Point mutations in a minibinder against a Citrus TF-B3 domain-containing protein

The target was a TF-B3 domain-containing protein from Citrus, and the sequence used may represent a single domain of it.

Target sequence: MPERFKNKIEEMGGSKVVRVIQKQLFWCDTTNQNNRLSIPFKQIENNFLEPEEKQWVVDREKPMENVKLIEPCLNKVTEVTLKKWKMSSTTLNLITTWHKEVLCNAANQLQIGSTVQLYAFRLAHNNNELCFALVNLDLVN

Starting sequence of the 63-residue minibinder: DEEEEEIEKAIKFLFAALKFLYILYQAYKKNVSSSSKNYSRILKIFEKMMEALDDMIEELQAQ

The two are predicted to dock like this:
Amino acid sequence: MPERFKNKIEEMGGSKVVRVIQKQLFWCDTTNQNNRLSIPFKQIENNFLEPEEKQWVVDREKPMENVKLIEPCLNKVTEVTLKKWKMSSTTLNLITTWHKEVLCNAANQLQIGSTVQLYAFRLAHNNNELCFALVNLDLVN
Amino acid sequence: DEEEEEIEKAIKFLFAALKFLYILYQAYKKNVSSSSKNYSRILKIFEKMMEALDDMIEELQAQ
């Protein structure tokens, strides 16, 4: 994880940073119609949900709304919804605000084939609130 | 293992194809008038092709 992201997370009081996934963006990750970043279960590298959250999101298939996400540009923190979809394969998805607030933010430089890393961390001072950070490895500073 | 390396190479190739197809898609949208006879149909064909590449990559990644 880039040092500037470590510094931003630390500045927010974040801890317990884990990498969730590294993937290249698909066509369907970039369309307004789908409006989601897919996180296939088989590609998840580390468990990032607490038992109660897993029960809510994975077992009961309920949305986890208003989850903070540090955008690739570092200058914006938006809120996304985490939801499980079960289609041809099982995925976790960042939805609702993904396309408009994250993908279409030109400062993030996200496009088809961009290699991204999604990290999860916790805000201990706020009841271990789940947060994300999205790193674009292809981003030009 | 040798099979995993071949799958990884295939995935890289398919992403390169997807990126190239997207470039052609964007070039079509930029250079062809939206009032052209088959504009929407040809855009749909591009989009279906990119969706198929997504599916192929996803299938290989599930291996």

The site on the target centred on the aromatic residues Phe26, in a loop, and Trp27, in a helix, with Gln24, Cys28, Gln43, Ile112 and Gly113 around them. The starting binder met it with two helices. The first presented Phe15, Leu18, Lys19, Tyr22 and Tyr25, and the second presented Glu47, Met50, Asp54, Ile57, Glu58 and Gln61. Each design added one mutation to the running best, initially the starting sequence, and was compared with it. All structures and outcomes were predicted by computation and assessed at the interface, not measured.

The grip of the Phe15 to Lys variant on the target was predicted to loosen greatly. In the binder's first helix, Phe15 had rested against Gln24, Phe26 and Gly113 of the target, whereas the variant could not be placed reliably. A flexible, charged side chain was probably a poor substitute for a flat, nonpolar ring on this surface.

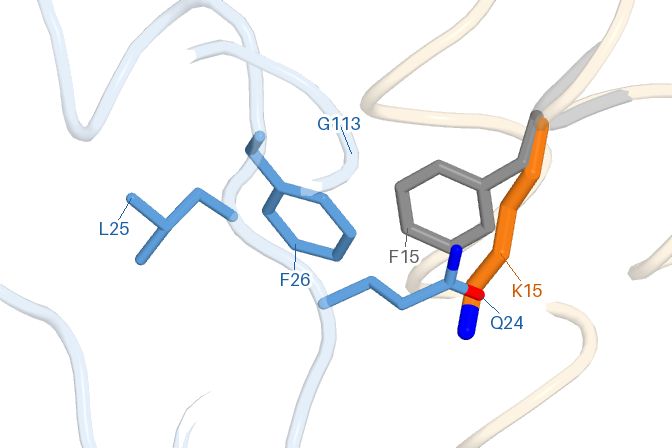
Phe15 to Lys, laid onto the earlier design's pose, with the old side chain in gray, the new one in orange and target Gln24, Leu25, Phe26 and Gly113 in blue. Only one of the repeated predictions is pictured each time, with dashes for its possible hydrogen bonds; the text goes by what most predictions agree on, which may be fewer bonds.

Once Tyr22 to Leu was introduced, the design became a weaker binder in the prediction. The first-helix tyrosine had spanned target Trp27 and Ile112, but leucine reached only Trp27, perhaps because it is shorter. Binder Phe15 picked up Ile112, while binder Lys19 lost target Gly113, Glu47 lost Trp27, and Gln61 lost its hydrogen bond to Gln43.

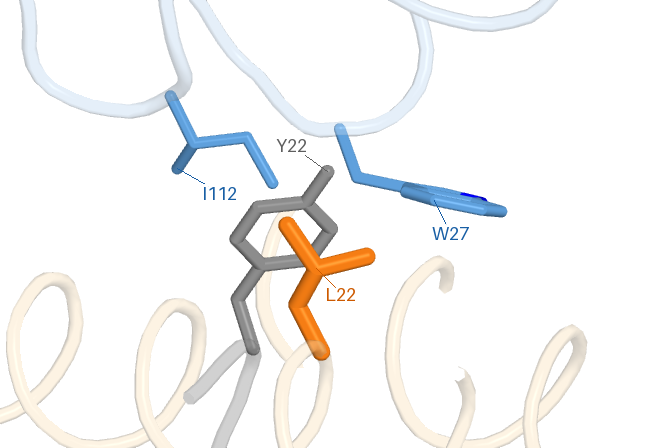
Tyr22 to Leu, shown with target Trp27 and Ile112.

Grafting Ala62 to Ser onto the running best improved its predicted grip on the target, and the mutation was carried forward. Near the end of the second helix, alanine had only grazed target Lys42, and serine made no consistent contact with the target. The hydrogen bond from binder Gln61 to target Gln43 was also lost. The contacts therefore did not explain the gain.

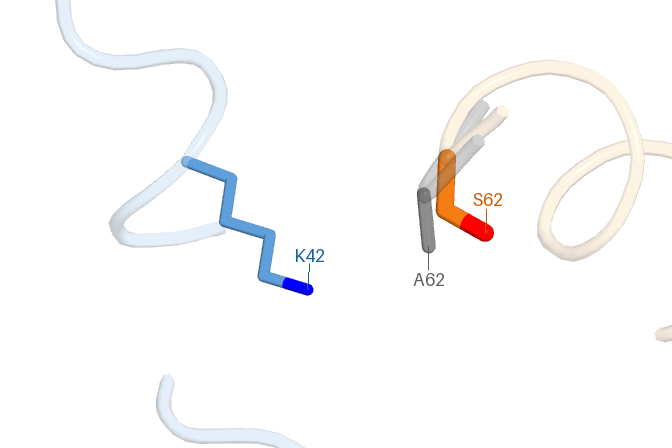
Ala62 to Ser, shown with target Lys42.

If tested, Asp54 to Val would be expected to come out far behind the running best. From the second helix, Asp54 had packed against target Phe26 and Trp27 and formed hydrogen bonds to the backbone of Trp27 and Cys28. The variant had no dependable binding pose. A carboxylate is well suited to accepting hydrogen bonds from exposed backbone amides, and valine's inability to do so was a likely cause.

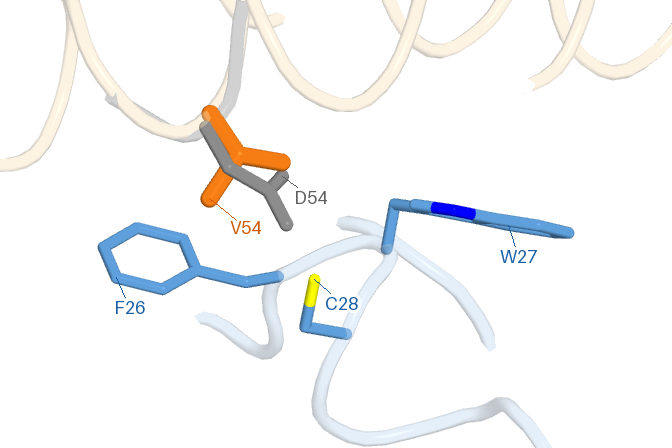
Asp54 to Val, laid onto the earlier design's pose, with target Phe26, Trp27 and Cys28.

The modelled grip of the Asp54 to His variant loosened sharply. The aspartate's hold on the backbone of target Trp27 and Cys28 gave way to an uncertain placement of the whole binder. Histidine can form hydrogen bonds but is bulkier and usually neutral, which suggested that polarity alone was not enough here.

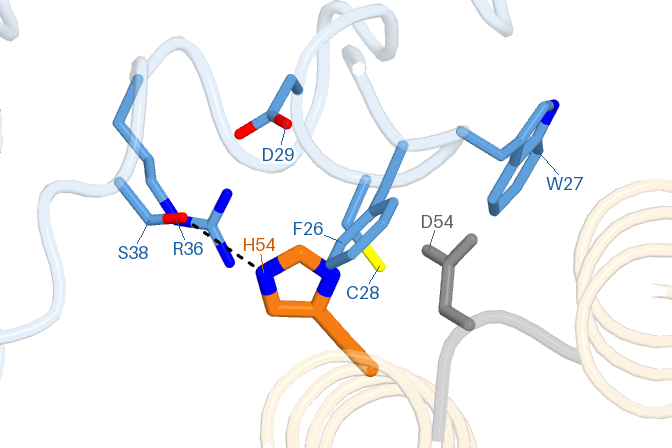
Asp54 to His, shown with target Phe26, Trp27, Cys28, Asp29, Arg36 and Ser38.

Once Ile57 to Glu was introduced, predicted binding became much weaker. Ile57, about a helical turn beyond Asp54, had lain against target Phe26, and no reliable complex emerged without it. Glutamate presumably removed hydrophobic cover from that ring while bringing in a charge that would be costly to bury.

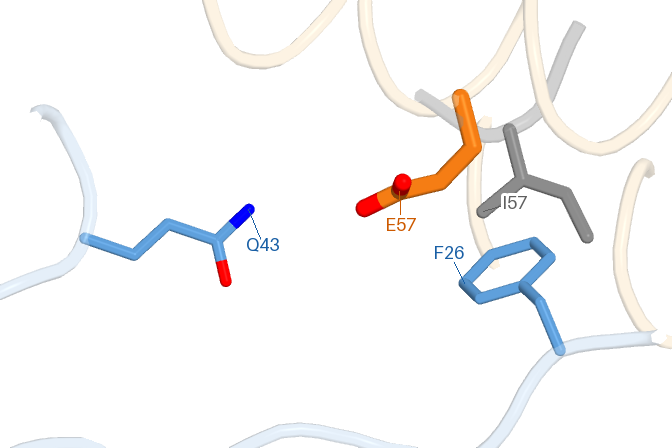
Ile57 to Glu, shown with target Phe26 and Gln43.

Grafting Phe15 to Tyr onto the running best greatly loosened its computed grip. Tyrosine kept the packing against target Gln24, Phe26 and Gly113 and added a hydrogen bond to the Gln24 backbone, and binder Gln61 regained its bond to target Gln43. These contacts did not account for the loss. One possibility was that removing water from the hydroxyl and fitting it into the site cost more than its bond returned.

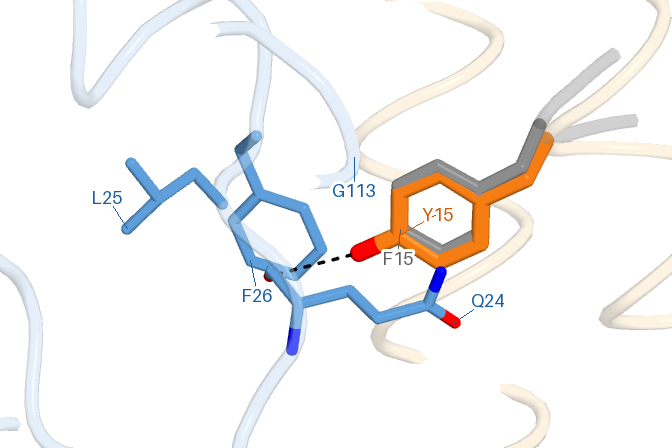
Phe15 to Tyr, shown with target Gln24, Leu25, Phe26 and Gly113.

In a test, Lys19 to Leu would be predicted to fall far behind the running best. In that design, the first-helix lysine lay along target Ile112 and Gly113, but with leucine the binder's position was poorly defined. Although leucine might seem a natural partner for isoleucine, the position may have depended on lysine's slender, flexible chain or on its charge.

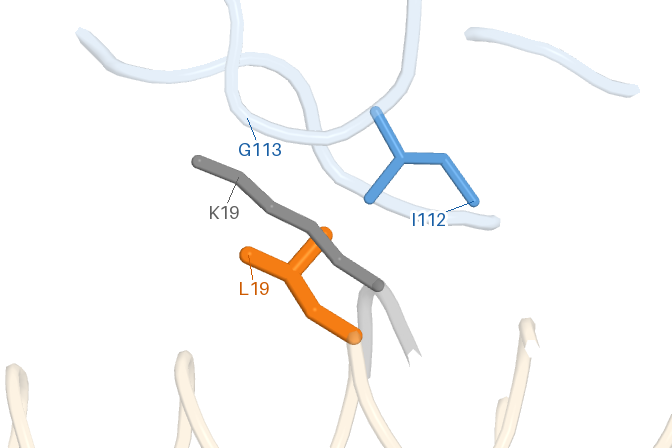
Lys19 to Leu, shown with target Ile112 and Gly113.

The grip of the Gln61 to Asp variant was computed to loosen greatly. Late in the second helix, glutamine had only brushed target Phe26 and Gln43, whereas aspartate formed a hydrogen bond to Gln43. The contacts left the outcome unexplained, though aspartate's added charge or its low preference for helices may have contributed.

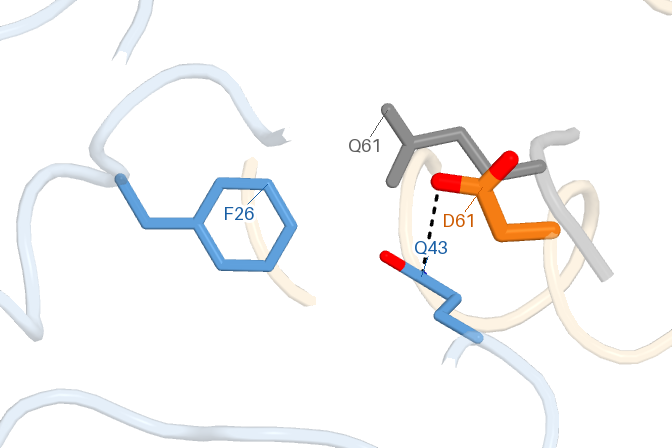
Gln61 to Asp, shown with target Phe26 and Gln43.

Once Glu51 to Phe was introduced, the design was modelled as a weaker binder. Glu51, in the second helix, had sat at the fringe of target Trp27 and Cys28, and phenylalanine packed against Cys28. The added contact apparently did not make up for something the glutamate had supplied, possibly its charge.

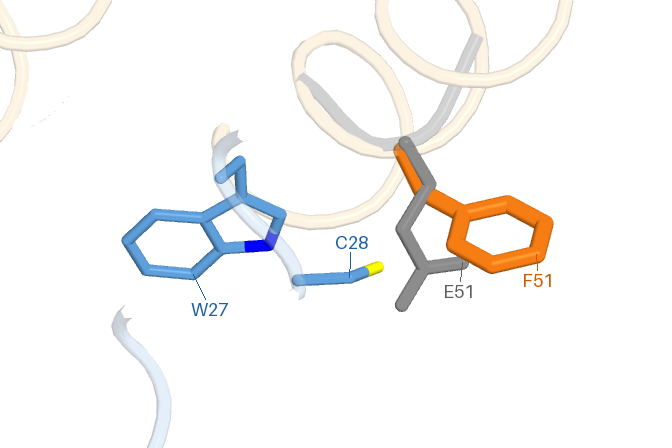
Glu51 to Phe, shown with target Trp27 and Cys28.

Grafting Phe15 to Leu onto the running best loosened its predicted grip severely. Leucine still met target Gln24 and Phe26 but no longer reached Gly113, and binder Glu58 lost its contact with target Phe26. Hydrophobic character alone thus seemed insufficient without the breadth of the phenyl ring.

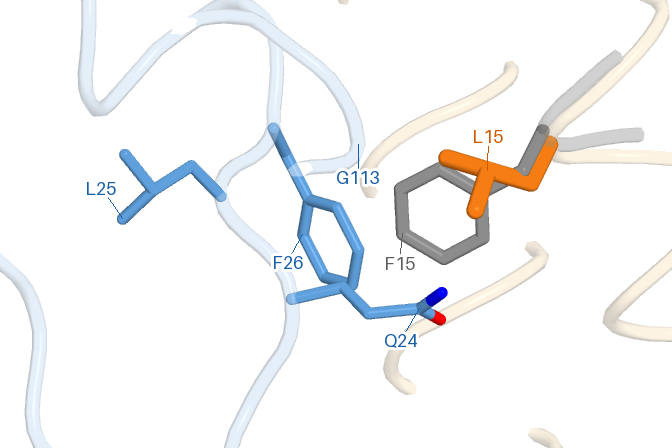
Phe15 to Leu, shown with target Gln24, Leu25, Phe26 and Gly113.

If tested, Glu51 to Gln would be expected to trail the running best. Glutamine skimmed target Trp27 and Cys28 just as glutamate had, so the contacts offered no explanation. Both this near match in shape and phenylalanine removed a negative charge, which pointed tentatively to an electrostatic role for Glu51.

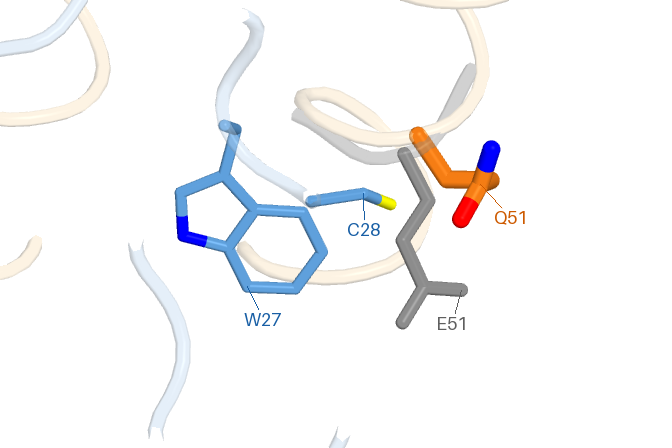
Glu51 to Gln, shown with target Trp27 and Cys28.

The predicted grip of the Phe15 to Met variant loosened. Like leucine, methionine kept target Gln24 and Phe26 and gave up Gly113. Binder Glu58 again left target Phe26, while binder Gln61 recovered its hydrogen bond to target Gln43. The loss was smaller than with the other replacements of Phe15, perhaps because a flexible, nonpolar chain could adapt to part of the ring's footprint.

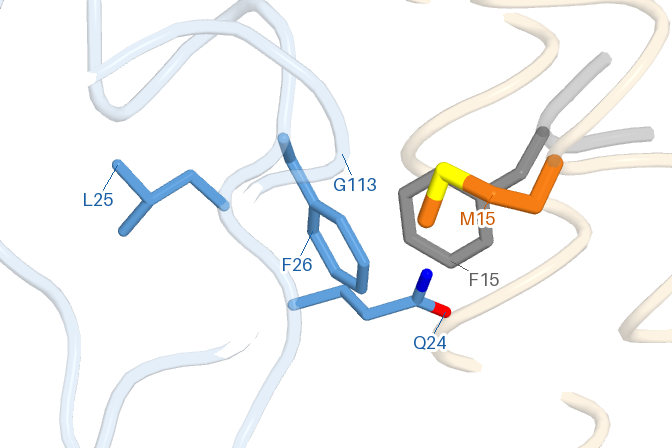
Phe15 to Met, shown with target Gln24, Leu25, Phe26 and Gly113.

Once Tyr22 to Arg was introduced, computed binding became weaker. Arginine retained target Ile112 but lost Trp27, the reverse of what leucine had done. Binder Tyr25 also came away from Trp27, although binder Glu51 gained contact with it. Together, the variants at position 22 suggested that tyrosine's value lay in bridging both target residues.

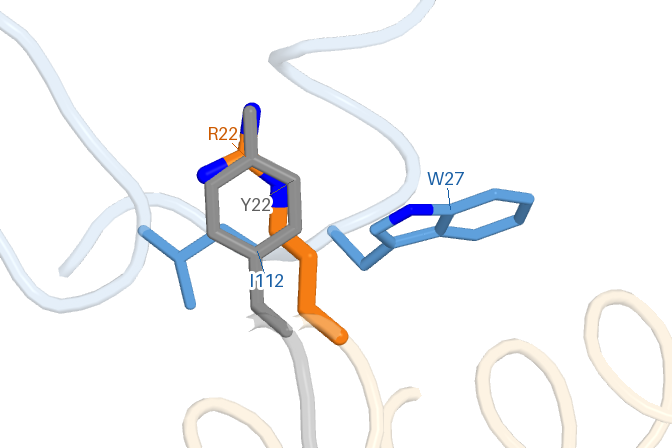
Tyr22 to Arg, shown with target Trp27 and Ile112.

Grafting Leu18 to Ser onto the running best loosened its modelled grip. Leu18, in the first helix, had nestled against target Trp27 and Ile112. Serine scarcely reached either, and binder Tyr25 lost its contact with Trp27 as well. The small, polar side chain probably left this hydrophobic part of the interface underfilled.

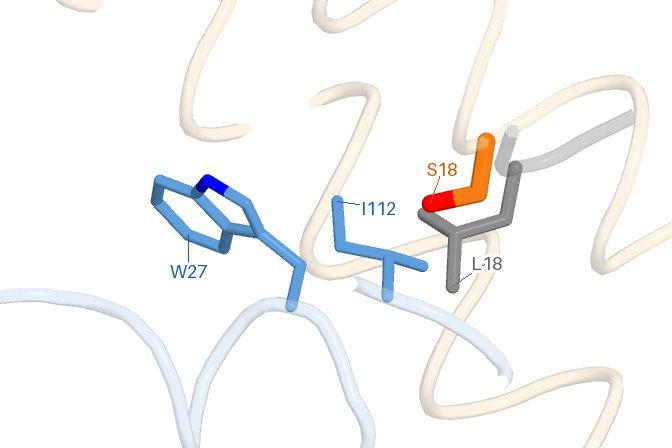
Leu18 to Ser, shown with target Trp27 and Ile112.

In a test, Leu18 to Pro would be expected to finish far behind the running best. Where leucine had engaged target Trp27 and Ile112, the proline variant yielded no trustworthy arrangement on the target. Proline lacks the backbone amide hydrogen that a helix relies on, so it may have distorted the first helix in addition to removing leucine's packing.

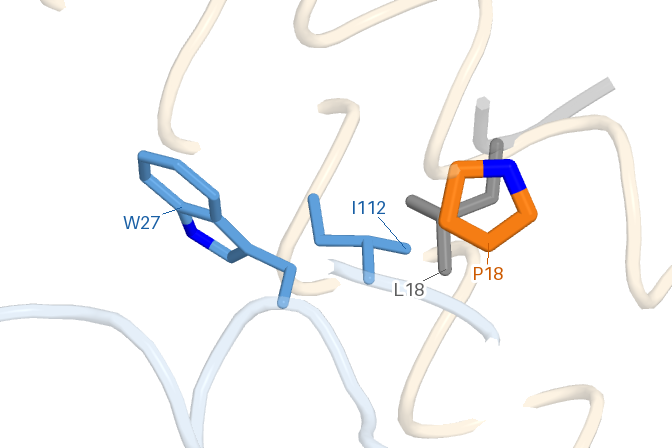
Leu18 to Pro, laid onto the earlier design's pose, with target Trp27 and Ile112.

The grip of the Glu58 to Phe variant was predicted to tighten, and this design, which retained Ser62, became the running best. From the second helix, glutamate had touched only target Phe26. Phenylalanine kept that contact and extended to target Pro40, in a strand, and Ser89, in a loop. Aromatic rings pack well against both proline and other aromatics, so the gain plausibly came from wider nonpolar coverage of this edge of the site.

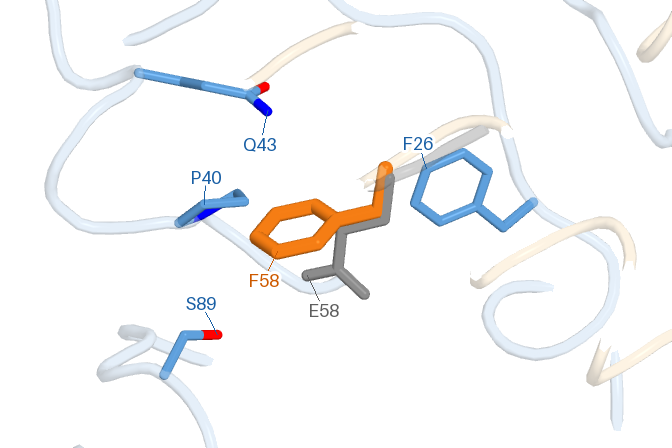
Glu58 to Phe, shown with target Phe26, Pro40, Gln43 and Ser89.

Once Asp54 to Ser was introduced, the design became a far weaker binder in the prediction. Aspartate had still been packed against target Phe26 and Trp27 and bonded to the backbone of Trp27 and Cys28, but the serine variant could not be positioned with confidence. A short, neutral hydroxyl seemed no more able than valine or histidine to reproduce the carboxylate's geometry and charge.

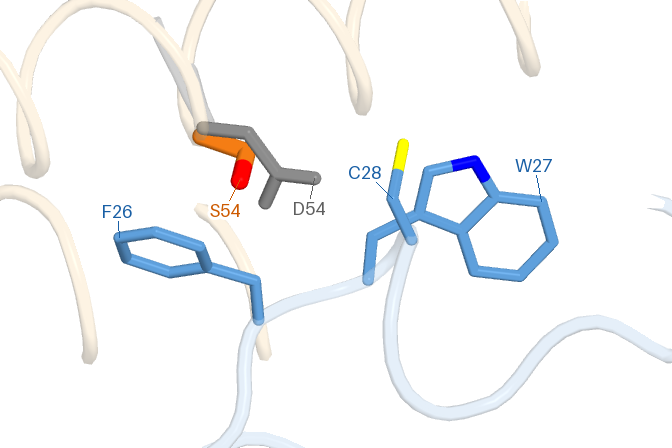
Asp54 to Ser, laid onto the earlier design's pose, with target Phe26, Trp27 and Cys28.

Grafting Lys19 to Phe onto the running best greatly loosened its expected grip. Lysine had rested on target Ile112 and Gly113, and phenylalanine, like leucine, left the binding mode unresolved. Both replacements were uncharged and wider than lysine near the backbone, so the effects of charge and shape could not be separated.

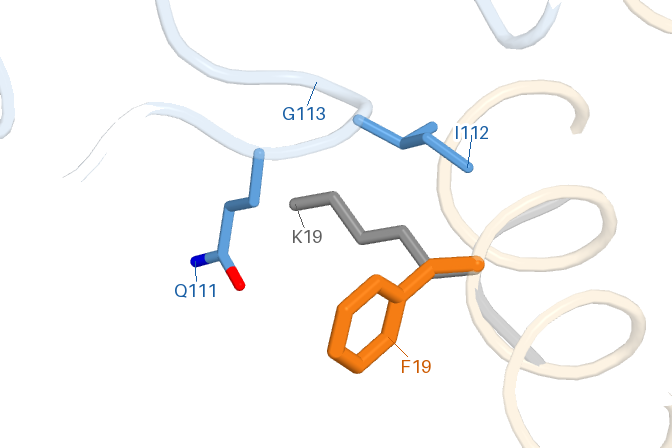
Lys19 to Phe, laid onto the earlier design's pose, with target Gln111, Ile112 and Gly113.

The best design overall combined Ala62 to Ser with Glu58 to Phe. It was predicted to bind far better than the starting design, and its interface was modelled with confidence.

Final sequence: DEEEEEIEKAIKFLFAALKFLYILYQAYKKNVSSSSKNYSRILKIFEKMMEALDDMIFELQSQ

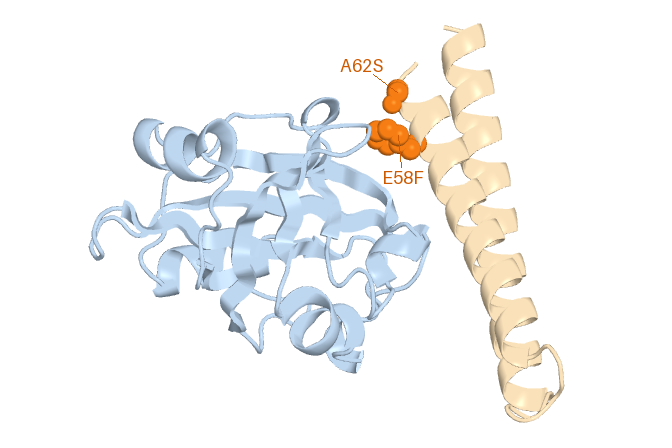
The whole final complex, with the target in pale blue, the binder in pale orange and the side chains that differ from the start as orange spheres.

Taken together, the predictions favored a binder that surrounded target Phe26 and Trp27 with largely nonpolar side chains while an aspartate at position 54 formed hydrogen bonds to the backbone of target Trp27 and Cys28. On the second helix, they also favored a hydrophobic isoleucine at 57 against target Phe26 and a phenylalanine at 58 reaching target Phe26, Pro40 and Ser89. On the first helix, they favored an unsubstituted phenyl ring at 15 across target Gln24, Phe26 and Gly113, a leucine at 18 and a tyrosine at 22 each bridging target Trp27 and Ile112, and a lysine at 19 along target Ile112 and Gly113. Binder Tyr25, Glu47 and Met50 completed the packing around Trp27 but were never varied. At the margins, the preferred binder residues were Glu51, Ser62 and Gln61, the last of which was hydrogen-bonded to target Gln43 in the final model.

The predictions disfavored replacing Asp54, even with the polar residues tried, as well as placing charge at 15 or 57, leucine or phenylalanine at 19, serine or proline at 18, or aspartate at 61. They also disfavored shortening the bridge made by position 22 and removing the charge at 51. An added hydrogen bond or contact was not in itself a sign of better predicted binding, and the one gain that the contacts could explain came from extending nonpolar packing beside target Phe26 while leaving the established interface intact.